User: The target is a Mop domain-containing protein: MHVSARNVLKGRVKKINEGSVNTEVIIDVGGAEIVSVITKSSAEELKIEEGGEVYAVIKASNVMLGVDH
The starting antibody Fv is: VH: QVHLVQSGSELKKPGASVKVSCKASGYDIELLVIKWVRQAPGQGLEWMGWIVAVLGKTAYAQGFTGRFVFSLDTSVDTAFLEISSLKTEDTGIYYCATNPGDNDVMIINLLSPMTVWGRGTLVTVSS VL: QSVLTQPPSASGTPGQSVNISCSGSSSNFGKLDIYWYQQLPGTAPKLLIYRNDKRRSGVPDRFSGSKSDTSASLAISGLRSEDEADYYCATTEKENARTLFGGGTKLTVL

Predicted complex (target, then binder):
Amino acid sequence: MHVSARNVLKGRVKKINEGSVNTEVIIDVGGAEIVSVITKSSAEELKIEEGGEVYAVIKASNVMLGVDH
Amino acid sequence: QVHLVQSGSELKKPGASVKVSCKASGYDIELLVIKWVRQAPGQGLEWMGWIVAVLGKTAYAQGFTGRFVFSLDTSVDTAFLEISSLKTEDTGIYYCATNPGDNDVMIINLLSPMTVWGRGTLVTVSS
Amino acid sequence: QSVLTQPPSASGTPGQSVNISCSGSSSNFGKLDIYWYQQLPGTAPKLLIYRNDKRRSGVPDRFSGSKSDTSASLAISGLRSEDEADYYCATTEKENARTLFGGGTKLTVL
């Protein structure tokens, strides 16, 4: 059984912070930033570049809710 | 690890239709950019277009905007290429391909190259 | 329309080096990222080189890519009989994420 992804956010790569193993990709999605961590090789092979248009995809089960009391 | 498993060879007559399948194992096909590539006998690779279910988007190369239809059935993680009104010049090997990136983190870049390929499906159209 | 042009064939003997060229029809070639695919006889293509000069994991270091503003090249040193294959350069254009393949180069190892 697959859980359909419900959170698709069109954005533009604002910043790429390359590490030795992982790369942090900061995506501007209009009024917010999404931070994604992928492997360095995956970022390079996916052609993730500053200024590039991308889609961040977040499964509904991975969205955590916080509330103020 | 993503694998693309394509359906077997097809022998068809002109005017018939064919539906080639491409099953993704090890990943949700809904999240993949599935690209289709044709290779006529003895010829080079020819990009046909792509489909991405989660974006609700498709694109077809020039020359493939009519009789060629991409679709998906995400319940069985399978992409399809349907070719209607088959012509003898449709004879060739049809590949599906994708770039899954990391399995745990999803960034879709439509410009990404093809890193995982199916074995190809031979479609032969002859009278 | 953009076109990637490759020589139709290339050849060498075991131990030799060969280069396979790839050039574009448009002045925008310098801005393209070039990828190289190997297609062994009877098999699906395999990505060797991405983003002009980066070798995929598991690809022998005798394969290398280079790129200028007007052309790209796949270099194969220390040729082996198993390198006999078709080689395609490719790129993806921003408009409709269109993939262009070169016409392919048939490499024969004599």
Where do they meet?

Expert: The heavy chain (HC) lays its CDR-H3 along the target strand at Tyr55 to Val57 and reaches the helix around Ser42 to Leu46. The light chain (LC) faces target Glu44, Glu45, Lys47 and Glu49. Numbering is sequential along each chain. Structures and outcomes alike are computed, with nothing measured in a lab.

User: The first round is HC p.Asn103Gly, at a CDR-H3 residue with no steady target contact. Is predicted binding up, down or flat?

Expert: Up, so this becomes the template, the best design so far. Glycine makes no steady contact either. Its backbone freedom may help the loop settle.

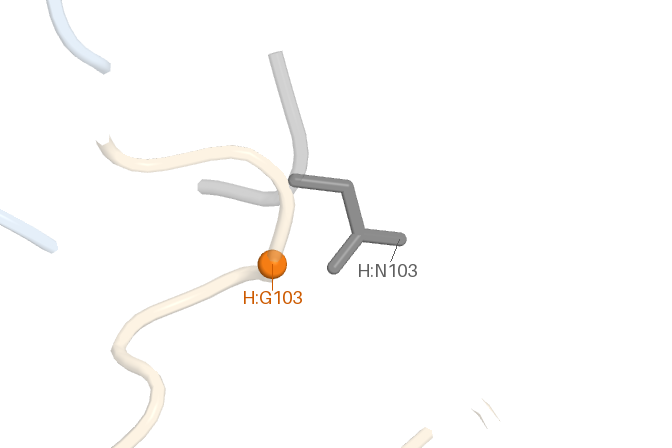
HC p.Asn103Gly has no target residue near enough to draw; in close-ups, old side chains are gray, new ones orange and target residues blue. These views use one predicted model apiece and draw its polar contacts as dashes; the description keeps to bonds found in a majority of the models.

User: Next, HC p.Asp102Thr and p.Val105Tyr. Asp102 hydrogen-bonds to target Thr39, Ser41 and Ser42, and Val105 rests on target Leu46. With only these differences, would predicted binding stay the same?

Expert: No, it would decrease, so the template stays. Thr102 only grazes target Thr39 and Ser42, and Tyr105 finds no steady partner. Lost hydrogen bonds or lost packing could be responsible.

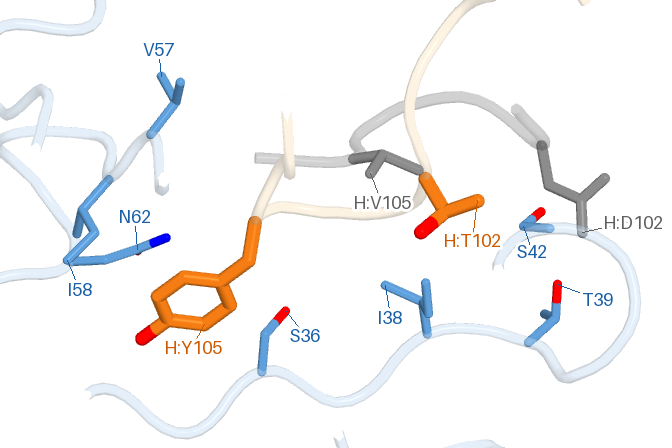
HC p.Asp102Thr and p.Val105Tyr near target Ser36, Thr39 and Ser42, with the old binder overlaid on the new pose.

User: HC p.Asp102Gln changes that hydrogen-bonding residue again, alongside LC p.Ser57Leu in CDR-L2, where serine brushes target Glu45. Is modelled binding preserved, improved or reduced?

Expert: Preserved, and neither is kept. Gln102 still hydrogen-bonds to target Thr39 and Ser42, while LC Leu57 has no steady contact. HC Val105 moves from target Leu46 to Ser36 and Ile58. Position 102 may need hydrogen bonding more than charge.

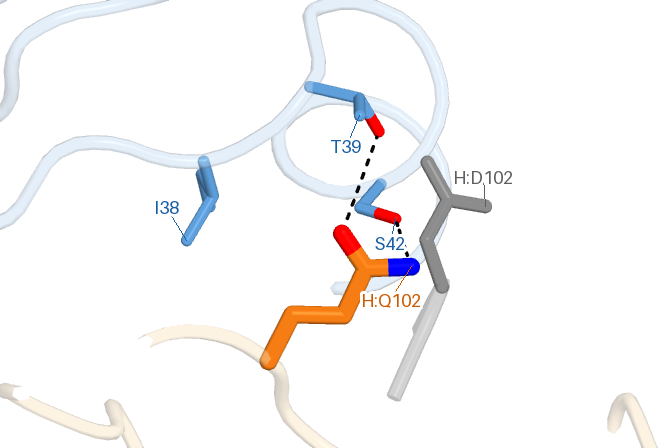
HC p.Asp102Gln beside target Ile38, Thr39 and Ser42, with the old binder overlaid on the new pose.

User: HC Leu111, in CDR-H3, lies against target Lys47. How's predicted binding affected by p.Leu111Ile?

Expert: It isn't, really, and leucine stays. Isoleucine makes the same contact, suggesting that either shape can cover the lysine's hydrocarbon stem.

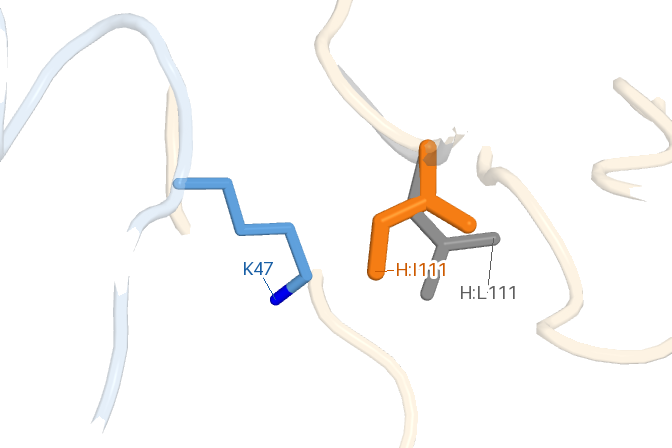
HC p.Leu111Ile beside target Lys47.

User: HC Leu55, in CDR-H2, sits against target Tyr55. Does HC p.Leu55Gly, with p.Leu111Pro at that Lys47 contact, strengthen or weaken the modelled complex?

Expert: It weakens it, and both are dropped. Gly55 loses the tyrosine, though HC Val54 picks it up, and Pro111 hardly reaches target Lys47. Both mutations remove hydrophobic surface, so either may contribute.

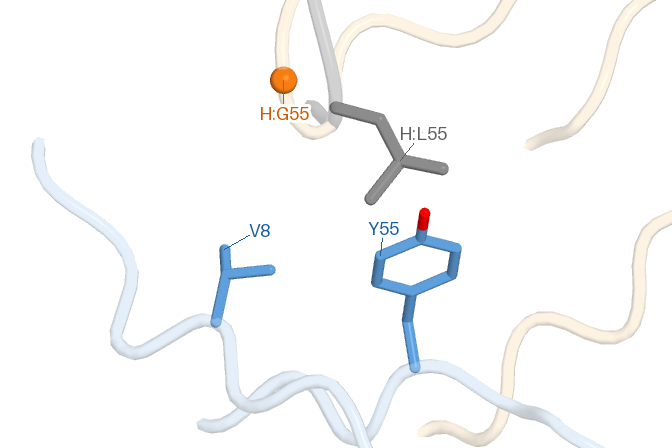
HC p.Leu55Gly near target Val8 and Tyr55.

User: In CDR-L1, Asp33 forms a salt bridge with target Lys47 but sits near the like-charged Glu49, while Tyr35 skims Lys47. After LC p.Asp33Gly and p.Tyr35Gly, is predicted binding up, down or flat?

Expert: Far down, so the template stands. The salt bridge disappears, and new backbone hydrogen bonds to target Lys47 evidently don't compensate. Losing the charge pair probably matters, but two glycines could also loosen the loop.

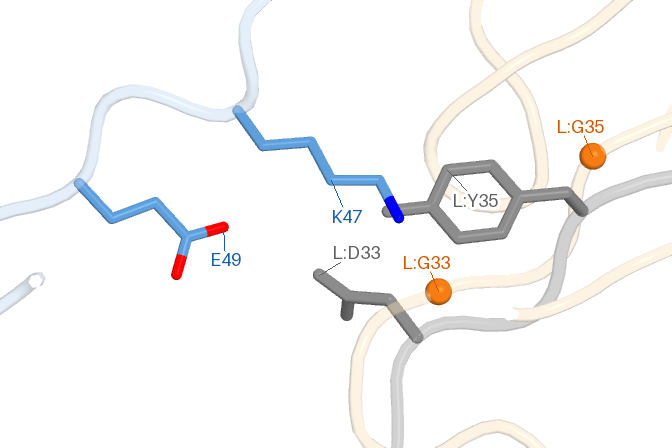
LC p.Asp33Gly and p.Tyr35Gly near target Lys47 and Glu49.

User: HC Asn109, in CDR-H3, hydrogen-bonds to the backbone of target Leu46 and Lys47 and touches Val54. LC Ser57 brushes target Glu45. With HC p.Asn109Lys and LC p.Ser57Arg, would predicted binding stay the same?

Expert: No, it would fall sharply, and both are discarded. There is no reliable pose to read contacts from. A long, charged lysine plausibly cannot replace a compact amide against the target backbone, though the arginine may share the blame.

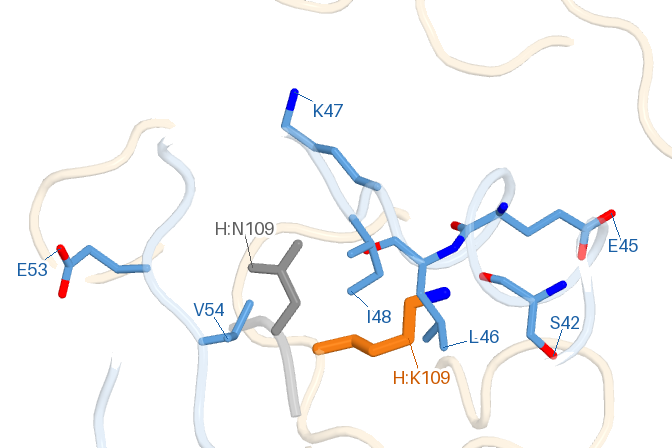
HC p.Asn109Lys, overlaid on the earlier pose, near target Leu46, Lys47 and Val54.

User: HC p.Leu55Ile reshapes the residue against target Tyr55. Is modelled binding preserved, improved or reduced?

Expert: Improved, and it joins the template. Isoleucine touches the same tyrosine, so the contacts don't explain the gain. Branching nearer the backbone may fit the ring better.

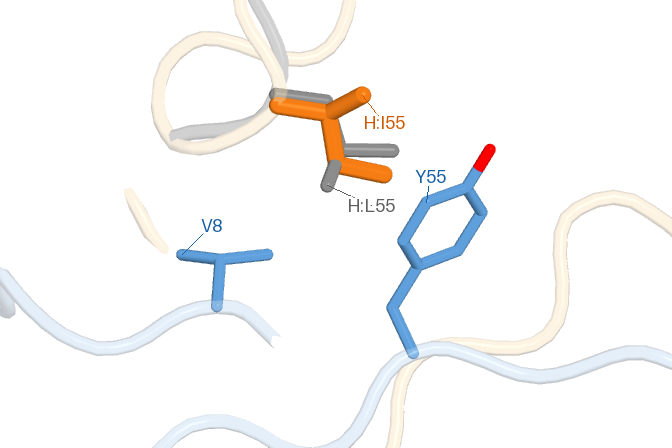
HC p.Leu55Ile near target Val8 and Tyr55.

User: HC Gly101, in CDR-H3, lightly touches target Ser42 and Leu46. How's predicted binding affected by p.Gly101Arg?

Expert: Negatively, so glycine stays. Arginine finds no steady partner, HC Asn99 loses its hydrogen bond to target Glu45, and HC Asp102 loses those to target Ser41 and Ser42. A long, charged side chain here seems to disturb its neighbours.

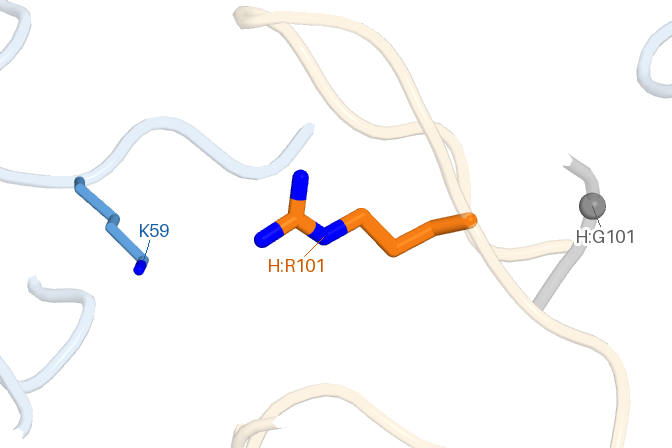
HC p.Gly101Arg and target Lys59, with the old binder overlaid on the new pose.

User: HC Ile55 meets target Tyr55, and HC Val105 meets target Leu46. Do HC p.Ile55Tyr and p.Val105Trp strengthen or weaken the modelled complex?

Expert: They weaken it greatly, and neither is kept. No dependable pose emerges. Either aromatic ring could be too bulky for its place.

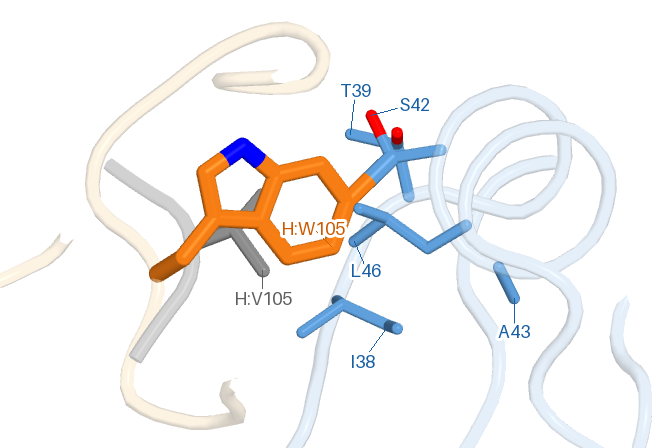
HC p.Val105Trp with target Ile38, Thr39, Ser42 and Leu46.

User: HC Asp28, in CDR-H1, touches target His2, and HC Gly101 grazes target Ser42 and Leu46. After HC p.Asp28Glu and p.Gly101Glu, is predicted binding up, down or flat?

Expert: Far down, leaving the template unchanged. Glu28 gains a salt bridge to target Lys59 and Glu101 leans on target Leu46. As with arginine, a long, charged residue at 101 may be unwelcome, but this pair doesn't isolate it.

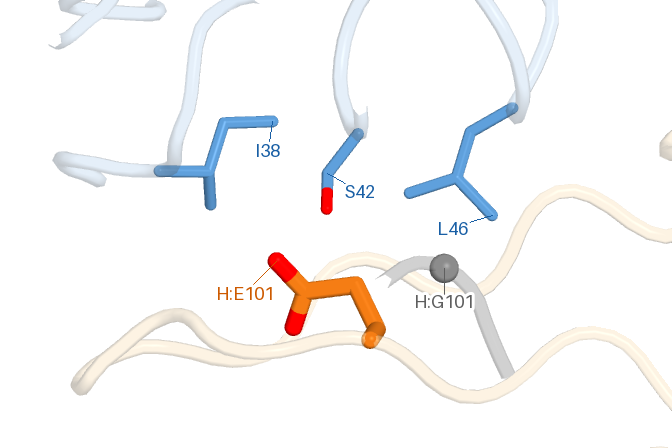
HC p.Gly101Glu near target Ile38, Ser42 and Leu46.

User: HC Ile107, in CDR-H3, nestles among target Val25, Ile27, Ser36, Ile38 and Val54. With HC p.Ile107Val, plus p.Gly101Asn at that light helix contact, would predicted binding stay the same?

Expert: No, it would decrease, and the pair is dropped. Val107 reaches only target Ile27, Ile48 and Val54, while Asn101 just brushes target Leu46. The shorter valine may underfill this hydrophobic pocket, though asparagine's share is unknown.

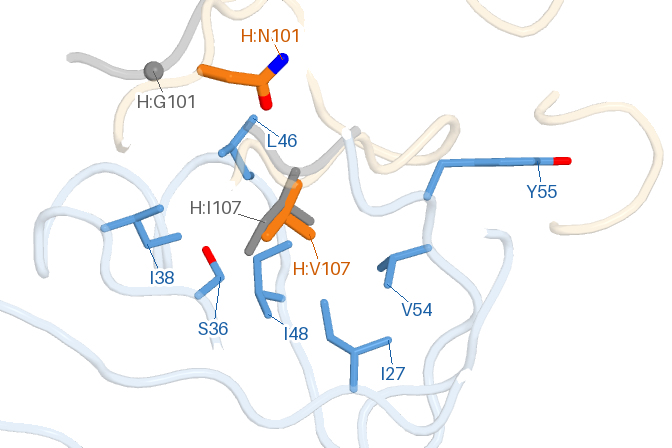
HC p.Ile107Val and p.Gly101Asn near target Ile27, Ile38, Leu46 and Val54.

User: In CDR-H3, Met106 pairs backbones with target Val57 and touches Val57 and Lys59, while Ser112 contacts target Leu46. Following HC p.Met106Ile and p.Ser112Ala, is modelled binding preserved, improved or reduced?

Expert: Improved, and both enter the template. Ile106 keeps just the backbone pairing, and Ala112 still meets target Leu46. HC Val105 shifts to target Ser36, but it does so in losing rounds too. Isoleucine favors strand geometry and alanine suits a greasy neighbour, so either could help.

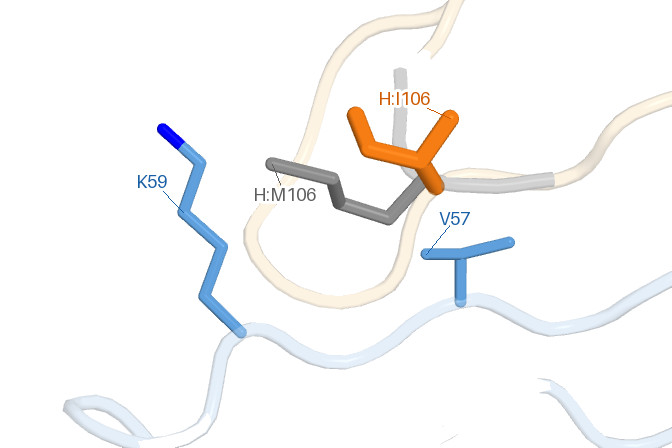
HC p.Met106Ile beside target Val57 and Lys59.

User: HC Asp28 now has no steady target contact. How's predicted binding affected by p.Asp28Glu alone?

Expert: It isn't, really, so aspartate stays. The salt bridge to target Lys59 returns, perhaps too exposed to water to count. This points to HC Glu101 in the earlier loss, although the template has since changed.

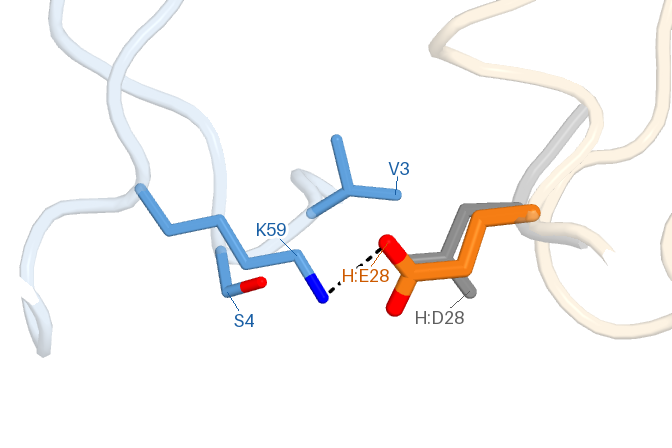
HC p.Asp28Glu near target Val3, Ser4 and Lys59.

User: HC Lys57, in CDR-H2, hydrogen-bonds to target Tyr55 near the like-charged Lys10. HC Val105 has a backbone hydrogen bond to target Ser36 and packs against Ser36, Ala56 and Ile58. Do HC p.Lys57Gln and p.Val105Asn strengthen or weaken the modelled complex?

Expert: They weaken it severely, so the template holds. The pose is too uncertain to interpret. A polar amide probably suits valine's largely hydrophobic patch poorly, but the lysine's loss may matter too.

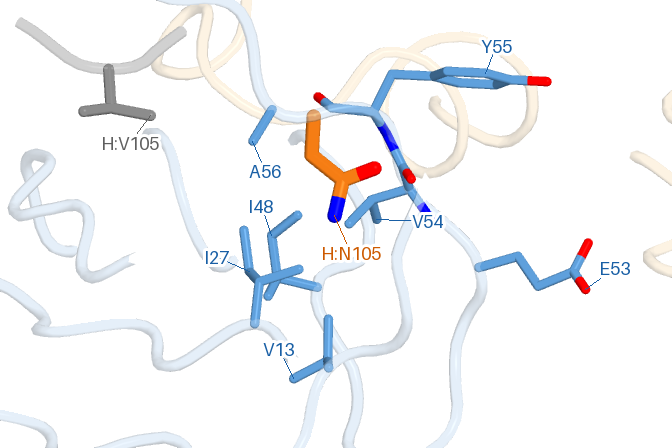
HC p.Val105Asn, overlaid on the earlier pose, near target Ile27, Val54 and Ala56.

User: HC Asn99, in CDR-H3, hydrogen-bonds to target Glu45's backbone and touches Leu46. HC Gly101 skims target Ser42 and Leu46. After HC p.Asn99Val and p.Gly101Asn, is predicted binding up, down or flat?

Expert: Up, and both are kept. Val99 gives up the hydrogen bond and packs against target Glu45 and Leu46, while Asn101 only grazes Leu46. Hydrophobic cover for the helix may be the benefit, though neither mutation is tried alone. Asparagine is evidently tolerable at 101, which casts more suspicion on the earlier HC Val107.

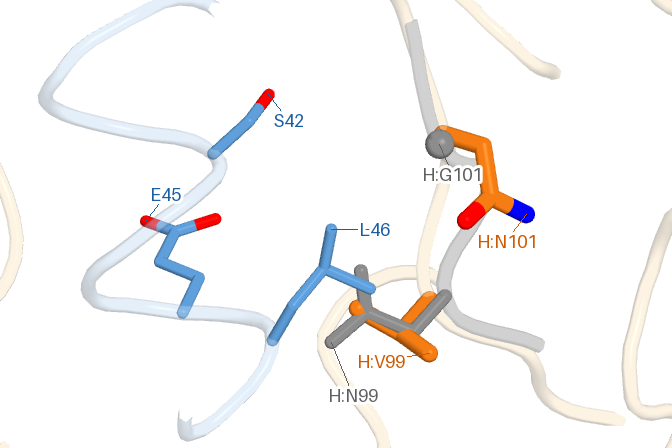
HC p.Asn99Val and p.Gly101Asn near target Ser42, Glu45 and Leu46.

User: Which design comes out best?

Expert: This one, predicted to bind far better than the start, with a confidently modelled interface. It carries HC p.Leu55Ile, p.Asn99Val, p.Gly101Asn, p.Asn103Gly, p.Met106Ile and p.Ser112Ala.
Its sequence is: VH: QVHLVQSGSELKKPGASVKVSCKASGYDIELLVIKWVRQAPGQGLEWMGWIVAVIGKTAYAQGFTGRFVFSLDTSVDTAFLEISSLKTEDTGIYYCATVPNDGDVIIINLLAPMTVWGRGTLVTVSS VL: QSVLTQPPSASGTPGQSVNISCSGSSSNFGKLDIYWYQQLPGTAPKLLIYRNDKRRSGVPDRFSGSKSDTSASLAISGLRSEDEADYYCATTEKENARTLFGGGTKLTVL

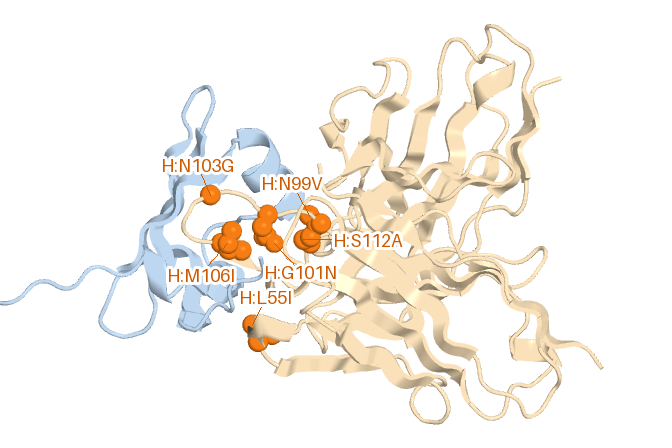
The whole final complex, with the target pale blue, the binder pale orange and side chains that differ from the start as orange spheres.

User: What does this target want from a binder?

Expert: The predictions favor a CDR-H3 that pairs its backbone with target Val57 and Tyr55 through HC 106 and 108, and fills the pocket around target Ile27 and Val54 with isoleucine at HC 107. They favor aliphatic side chains around it: HC Ile55 on target Tyr55, HC Val105 by target Ile58, HC Val99 and Ala112 on target Leu46, and leucine or isoleucine at HC 111 on target Lys47.

The favored polar contacts are aspartate or glutamine at HC 102 for target Thr39 and Ser42, HC Asn109 for the target backbone, and LC Asp33 for target Lys47. LC Arg51 and Arg56 pair with target Glu49 and Glu45, though neither is varied. Flexible glycine suits HC 103.

The predictions disfavor long, charged residues at HC 101. On evidence from paired mutations only, they also disfavor lysine at HC 109, aromatic or polar replacements at HC 105, glycine or tyrosine at HC 55, a shorter HC 107, and stripping LC 33 and 35 to glycine.